# Shaping a minibinder against sarcosine oxidase subunit gamma

Let us begin with the surface that the binder covered: an extended strand near the target's N-terminus, a neighbouring loop bearing an aspartate, and a serine-rich turn leading into the C-terminal helix. The target was sarcosine oxidase subunit gamma from Alphaproteobacteria, and the binder was a three-helix protein of 70 residues.

Target sequence: MADITLTAAPILGLDLTLGANTLRERDDLALVSVATPQGGEDALAKALKAGFKLAMPEPTRSTQAGDTHAIRTAADQMLLVFPHDGPDANTMVQGKLKGAGYTTDQTDVWVVIEASGPDTLAALERLCPLDLHDSAFPVGASARTVMEHMGAMILRMDADRFLLLSASSSAGSFAHALETSYKNVI

Starting binder: SREAERIFAEATRVFYLFRSAVRNGAPAEEIERYGNEFYALNRRLQAMGFYPESLDEIVVEFRKLVKALN

Modelled complex:
Amino acid sequence: MADITLTAAPILGLDLTLGANTLRERDDLALVSVATPQGGEDALAKALKAGFKLAMPEPTRSTQAGDTHAIRTAADQMLLVFPHDGPDANTMVQGKLKGAGYTTDQTDVWVVIEASGPDTLAALERLCPLDLHDSAFPVGASARTVMEHMGAMILRMDADRFLLLSASSSAGSFAHALETSYKNVI
Amino acid sequence: SREAERIFAEATRVFYLFRSAVRNGAPAEEIERYGNEFYALNRRLQAMGFYPESLDEIVVEFRKLVKALN
């Protein structure tokens, strides 16, 4: 198939301003899960530092280097989230890790929404059973949770800025729940 | 709205024409025509805030097919 020029549509195209807050889809990110081989944690940690300049994230935490995040998702699993153009994200991660981890492409399995602004904590606390107060959920904290009966991953990137991941097959419902919650607090 | 539902029905029809064209190895210009038409219809729905779960699934499949073609 020669010379096809098409643009992939964003899952939602979400880019809302709600008072002083924003909800924006991140359709520029690849997501790759990395499982730790049995007995291979030290080798994976070294490969992660060498290939991505990332420290291995602790449970409930994430690490960051530039625009790349490593989010701990289970005792032996993490999710790498990074800007990427093209279909080869999994192959690129495999190459950088030099076989130290088992990788699976998760791009587009999750819709990724960046929520930002002064009312964001109040809006998220209406949806999320987690205590998101700064002392309980500081910058760099991450968790699996439920928002409006939808499974979600939440990462605090800054005081008023969060990255939210949910199943792409219900992305619209997730976006609606977020928008409604902001409208209830502003 | 009735307008969003009409656009959605057309977007769905065009998506399946796009997918069929890709699967059958149609000429590049035919694949591009259907793909660009779906993109435009979907952008109209997104601007209207219309996100039914069946559209979410179609858009994810469209994204996968486009990435494989590029």
């Amino acid at each position: 198939m020669a010379d096809i020029t098409l643009t992939a549509a964003p899952i939602l195209g979400l880019d809302l301003t709600l008072g002083a807050n924003t909800l924006r889809e991140r359709d520029d990110l690849a997501l790759v899960s990395v499982a730790t081989p049995q007995g291979g944690e030290d080798a994976l940690a070294k490969a992660l530092k060498a290939g991505f300049k990332l420290a291995m994230p602790e449970p409930t935490r994430s690490t960051q280097a530039g625009d790349t995040h490593a989010i701990r998702t289970a005792a032996d699993q993490m999710l790498l989230v990074f800007p990427h153009d093209g279909p080869d994200a999994n192959t690129m991660v495999q190459g950088k890790l030099k076989g130290a981890g088992y990788t699976t492409d998760q791009t587009d399995v999750w819709v990724v929404i960046e929520a930002s602004g002064p009312d964001t904590l109040a809006a998220l606390e209406r949806l999320c059973p987690l205590d998101l107060h700064d002392s309980a959920f500081p910058v760099g904290a991450s968790a699996r949770t439920v928002m409006e009966h939808m499974g979600a991953m939440i990462l605090r990137m800054d005081a008023d800025r969060f990255l939210l991941l949910s199943a792409s097959s219900s992305a619209g419902s997730f976006a609606h729940a977020l928008e409604t919650s902001y409208k209830n607090v502003i | 709205s009735r307008e969003a539902e009409r656009i959605f029905a057309e977007a769905t029809r065009v998506f399946y024409l796009f997918r069929s064209a890709v699967r059958n190895g149609a000429p590049a210009e035919e694949i591009e025509r259907y793909g660009n038409e779906f993109y435009a219809l979907n952008r109209r729905l997104q601007a209207m805030g219309f996100y039914p779960e069946s559209l979410d699934e179609i858009v994810v499949e469209f994204r996968k097919l486009v990435k494989a073609l590029n």

All structures and binding changes here were computed, with nothing measured at the bench. In each trial, a script made substitutions in the running best, and the variant was compared with that design.

## Around the N-terminal strand

Trial 1 combined F18W and A28G. Binder F18, in helix 1, rested against target L6, and binder A28, in helix 2, against target I4. Predicted binding was sharply reduced, and the variant could not be placed reliably. Tryptophan may have crowded the leucine, or glycine may have loosened the helix.

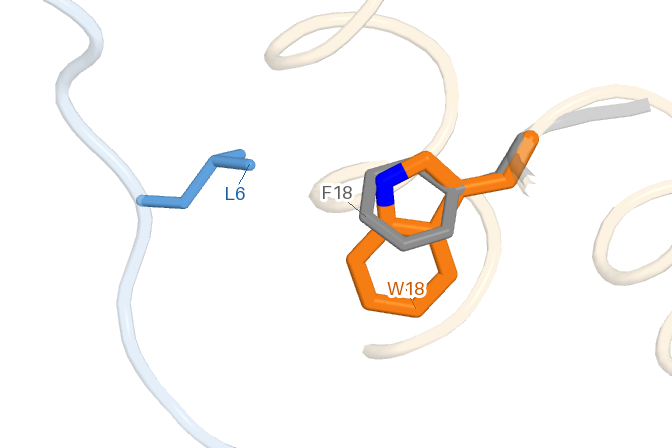
F18W beside target L6, overlaid on the earlier pose, with the old side chain gray, the new one orange and the target blue. Here and below, any dashes link polar atoms that lie close in one sampled model; the description keeps to bonds found in a majority of the models.

Trial 2 made G25D in a binder loop that had no lasting contact with the target. Predicted binding was essentially unchanged. The aspartate found no regular partner either, and the starting design stayed in place.

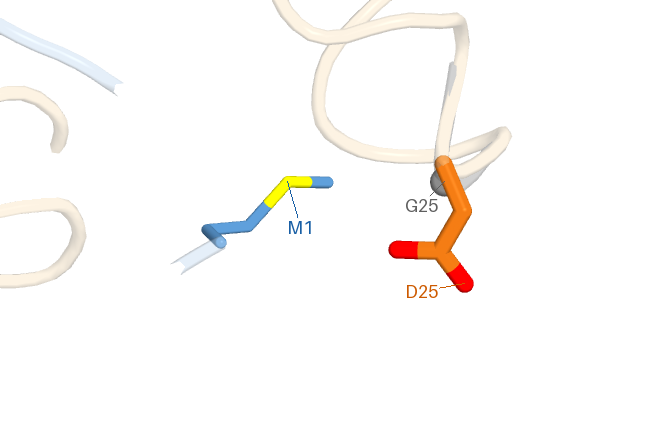
G25D, shown with target M1.

Trial 3 paired N36D with L69M. Binder N36 grazed target T5 and L6, while binder L69, late in helix 3, grazed target M1, I4 and L6. The modelled interface deteriorated badly, leaving no dependable arrangement of the chains. Such light contacts did not explain so large a loss.

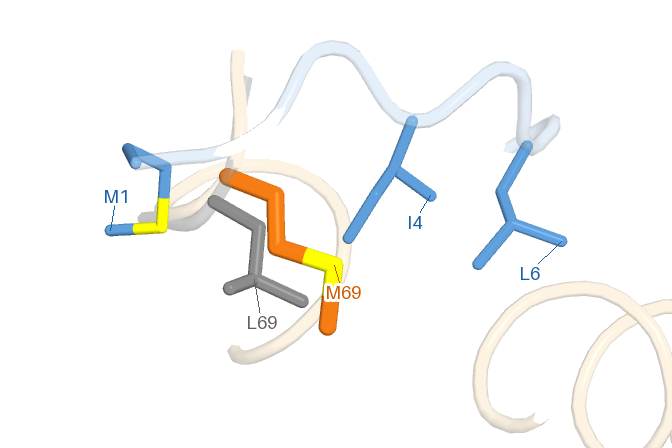
L69M with target M1, I4 and L6.

## Target L12 and the serine-rich turn

Now we move to the loop before binder helix 3. Trial 4, Y51Q, replaced a tyrosine that lay against target L12 and G172. Predicted affinity was lower. Glutamine only brushed target I11, L12 and G172, suggesting that a slim, polar side chain covered this patch less well than a ring.

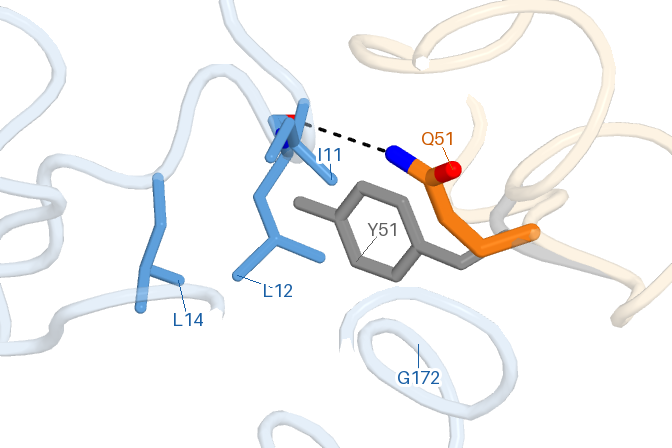
Y51Q with target I11, L12, L14 and G172.

Trial 5 made E53Q and E57K in helix 3, where the glutamates touched target S170 and S169, respectively. Predicted binding was improved, and this became the running best. Binder K57 kept the contact with target S169, binder Q53 only skimmed both serines, and binder E32 picked up target L6. Thinning the binder's cluster of negative charges may have helped, but neither substitution was tested alone.

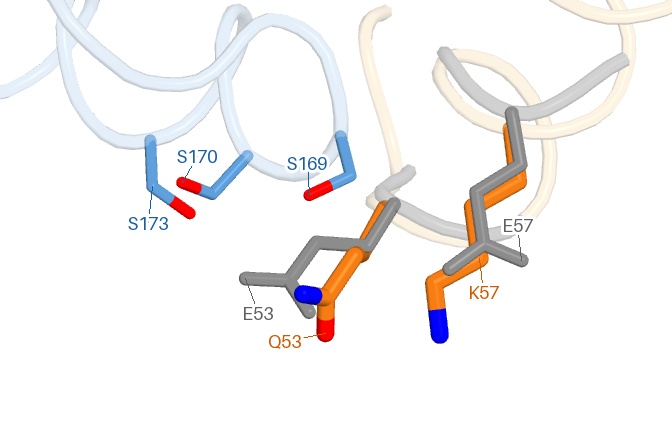
E53Q and E57K with target S169, S170 and S173.

Trial 6, Q53D, exchanged that loosely engaged glutamine for aspartate. The modelled interface improved, and the substitution was carried forward. Binder D53 sat against target S170 and hydrogen-bonded to target S173. Negative charge was evidently acceptable here, and the shorter side chain probably positioned its oxygens better than glutamate or glutamine had.

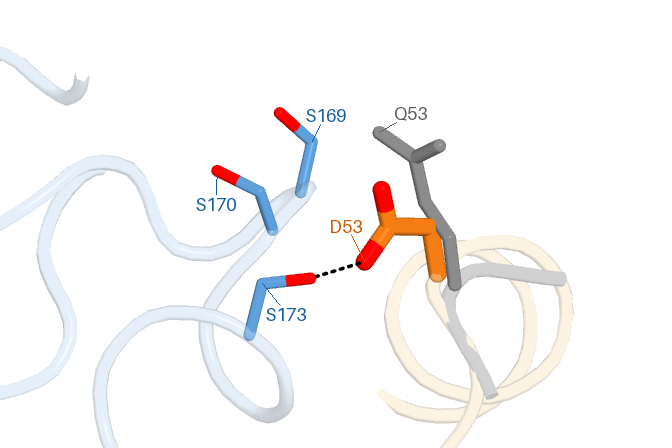
Q53D with target S169, S170 and S173.

## The tip of the target helix and the strand

Trial 7 combined G35W and D56Y. Binder G35 lightly touched target L6. Binder D56 contacted target S169 and A171 and hydrogen-bonded to the backbone of A171 and G172. Predicted affinity was far lower. The tryptophan reached target L6 and T7, bonding to the T7 backbone, while the tyrosine met target I11, L12, A171 and G172 without the old hydrogen bonds. Meanwhile, binder F18 lost target L6, and binder I31 and E32 lost target I4. The added bulk may have displaced the strand.

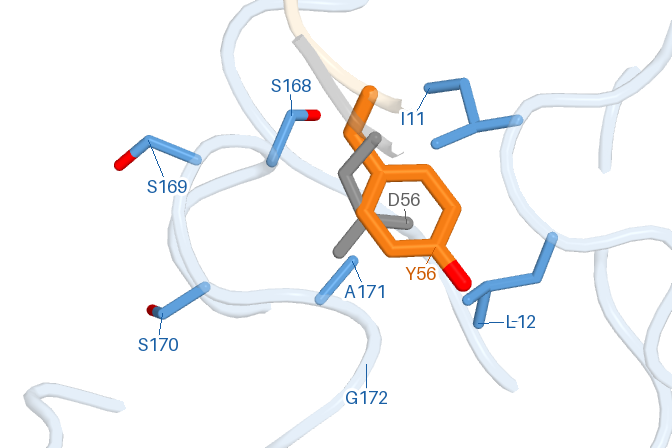
D56Y with target I11, L12 and S168 through G172.

Trial 8 tried E32D with D56Q. Binder E32 lay against target I4 and bonded to the T5 backbone, while binder D56 still held the helix tip. The pair was expected to hurt binding. Binder D32 bonded to target T5 and the L6 backbone but left I4. Binder Q56 kept target S169 and traded the helix bonds for one to the I11 backbone. Binder V60 also lost target I11, so the new bonds may not have repaid the lost packing.

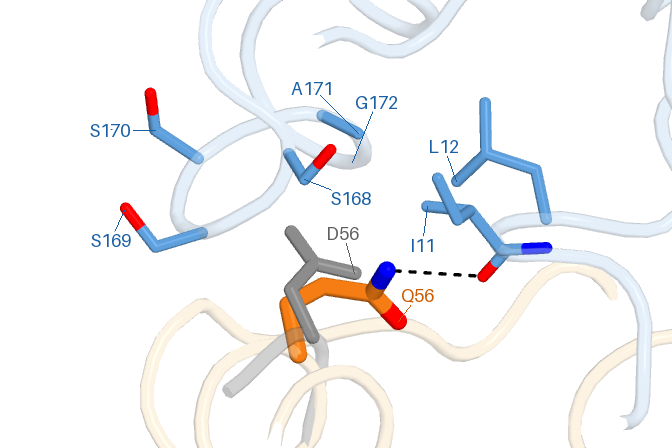
D56Q with target I11, L12 and S168 through G172.

## Along the strand to target D108

Trial 9 introduced V66A and K67S. Binder V66 nestled against target L6 and A8, and binder K67 formed a salt bridge with target D108. Predicted binding was greatly reduced, with no trustworthy complex. The smaller residues presumably gave up hydrophobic packing and a charge pair, though we cannot apportion the blame.

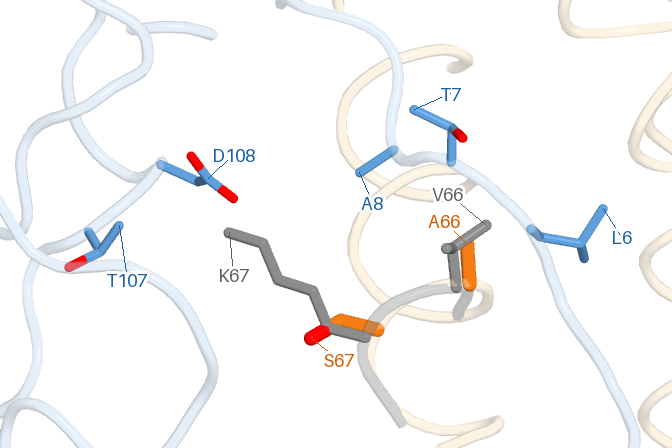
V66A and K67S overlaid on the earlier pose, with target L6, T7, A8, T107 and D108.

Trial 10 placed E32W and N42W in helix 2. Binder E32 engaged target I4 and T5, whereas binder N42 just reached target A9 and P10. By the score, this variant was far inferior, and its placement was uncertain. Perhaps the large rings left too little room for the strand.

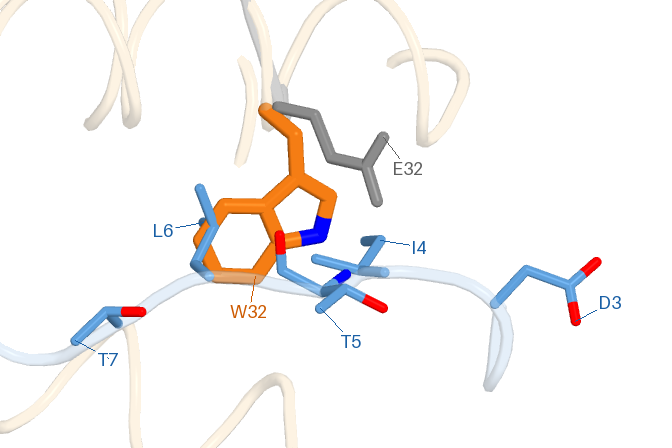
E32W overlaid on the earlier pose, with target D3 through T7.

Trial 11 joined F18E to F62M. Binder F18 covered target L6, and binder F62 now made only glancing contact with target T7 and A9. The modelled interface deteriorated severely, and no convincing binding mode emerged. A charge beside leucine was a plausible cause, although both F18 variants carried a second substitution.

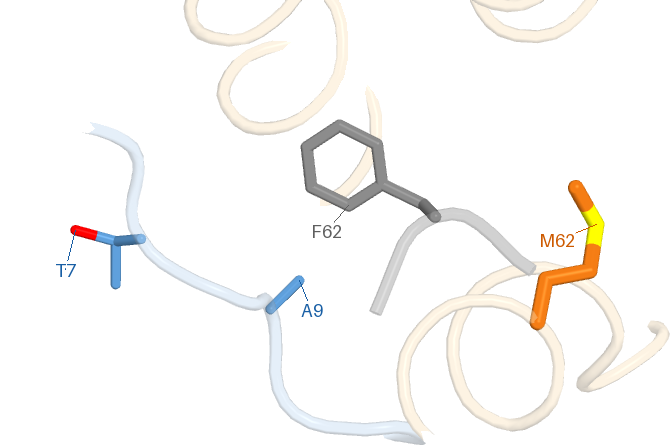
F62M overlaid on the earlier pose, with target T7 and A9.

## Target I11, L12 and their surroundings

Trial 12 made Y51R alone. In the running best, this tyrosine touched target L12, G172 and H176. Predicted affinity was much lower. Arginine hydrogen-bonded to the backbone of target I11 but lost the ring's packing. As with glutamine, a flexible polar side chain seemed a poor replacement for an aromatic face.

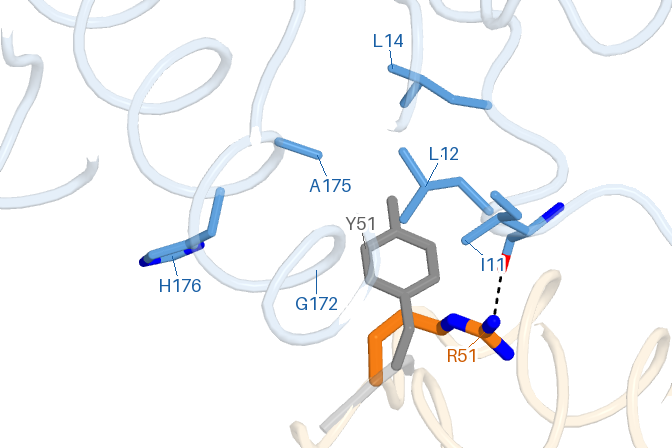
Y51R with target I11, L12, L14, G172, A175 and H176.

Trial 13 combined Y51S and D56Y, replacing the ring on target L12 and the aspartate at the target helix tip. Predicted binding was strongly reduced. Serine made no persistent contact, while the new tyrosine leaned on target I11 and L12. Binder Y39 gained backbone bonds to target T7 and A9, but binder Q46 lost those to target P10 and I11. A ring at binder position 56 apparently could not stand in for one at 51.

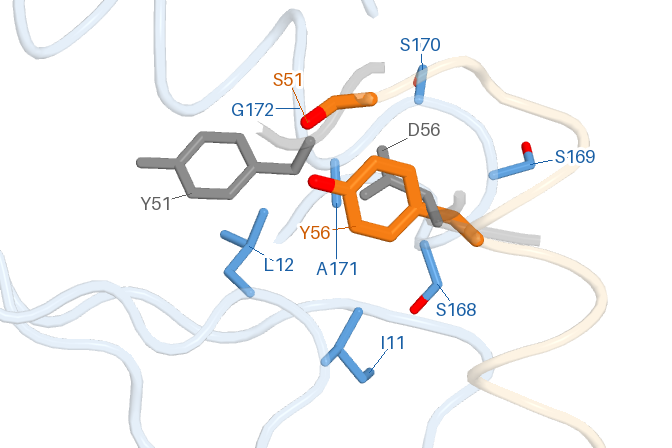
D56Y and Y51S with target I11, L12 and S168 through G172.

Trial 14 made D56A and F62R. The aspartate was bonded to the backbone of target A171 and G172, and the phenylalanine skimmed target T7 and A9. This variant was superior by the score and became the running best. Binder R62 hydrogen-bonded to the target T7 backbone. Alanine made only faint contacts, but binder D53 gained bonds to the backbone of target G172 and S173. Binder V59 gained packing against target A9, while binder R63 lost its packing against A9 and I11. Binder D53 may have taken over capping the helix, whose exposed backbone amides suit a carboxylate, but the credit belonged to the pair.

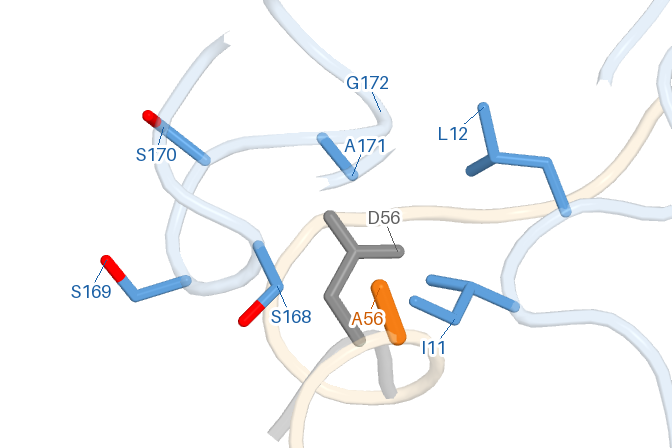
D56A with target I11, L12 and S168 through G172.

Trial 15 paired N36R with Y51R. Binder N36 brushed target T5 and L6, and binder Y51 rested on target L12. The modelled interface deteriorated greatly. The binder adopted a different pose, in which neither arginine held a consistent contact. Losing the tyrosine probably contributed, given trial 12.

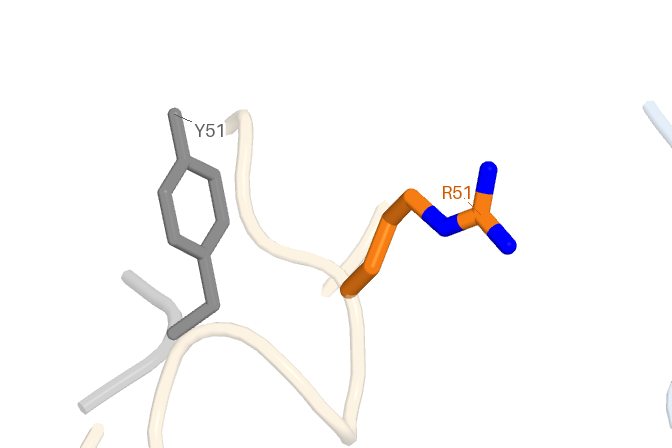
Y51R, with the old binder laid onto the new pose and no target residue near enough to draw.

## What this target wants from a binder

The overall best came from trial 14. It carried E53D, D56A, E57K and F62R relative to the start, with greatly improved predicted binding and a confidently modelled interface.

Final binder: SREAERIFAEATRVFYLFRSAVRNGAPAEEIERYGNEFYALNRRLQAMGFYPDSLAKIVVERRKLVKALN

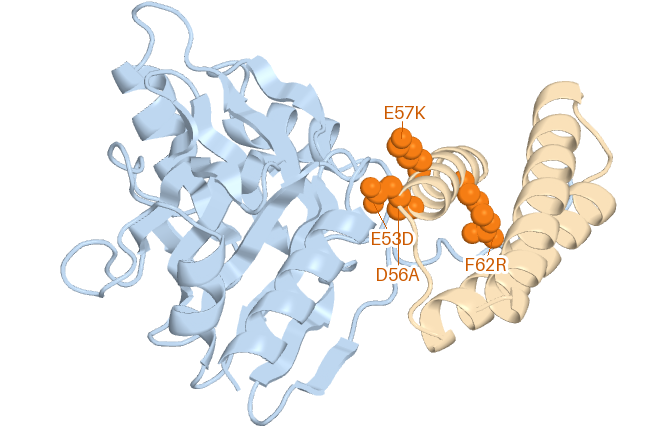
The whole final complex, with the target pale blue, the binder pale orange and side chains that differ from the start as orange spheres.

So what should we take away? The predictions favored a hydrophobic bed for the target strand: binder A28 and I31 for target I4, binder F18 and V66 for target L6, binder Y39 for target T7 and A9, and binder V59 and V60 for target I11. Polar binder residues E32, Q46, R62 and R63 bonded to the strand's backbone, while positive R63 and K67 paired with target D108. None of these positions was tested singly.

The clearest preferences were for an aromatic ring at binder position 51, against target L12, and a short hydrogen-bond acceptor, aspartate, at binder position 53, beside target S173. Binder A56, K57 and R62 were favored only within pairs.

The predictions argued against replacing binder Y51 with flexible or small polar residues and, less directly, against crowding the strand with tryptophans, enlarging binder position 56, or stripping the contacts around target L6 and D108.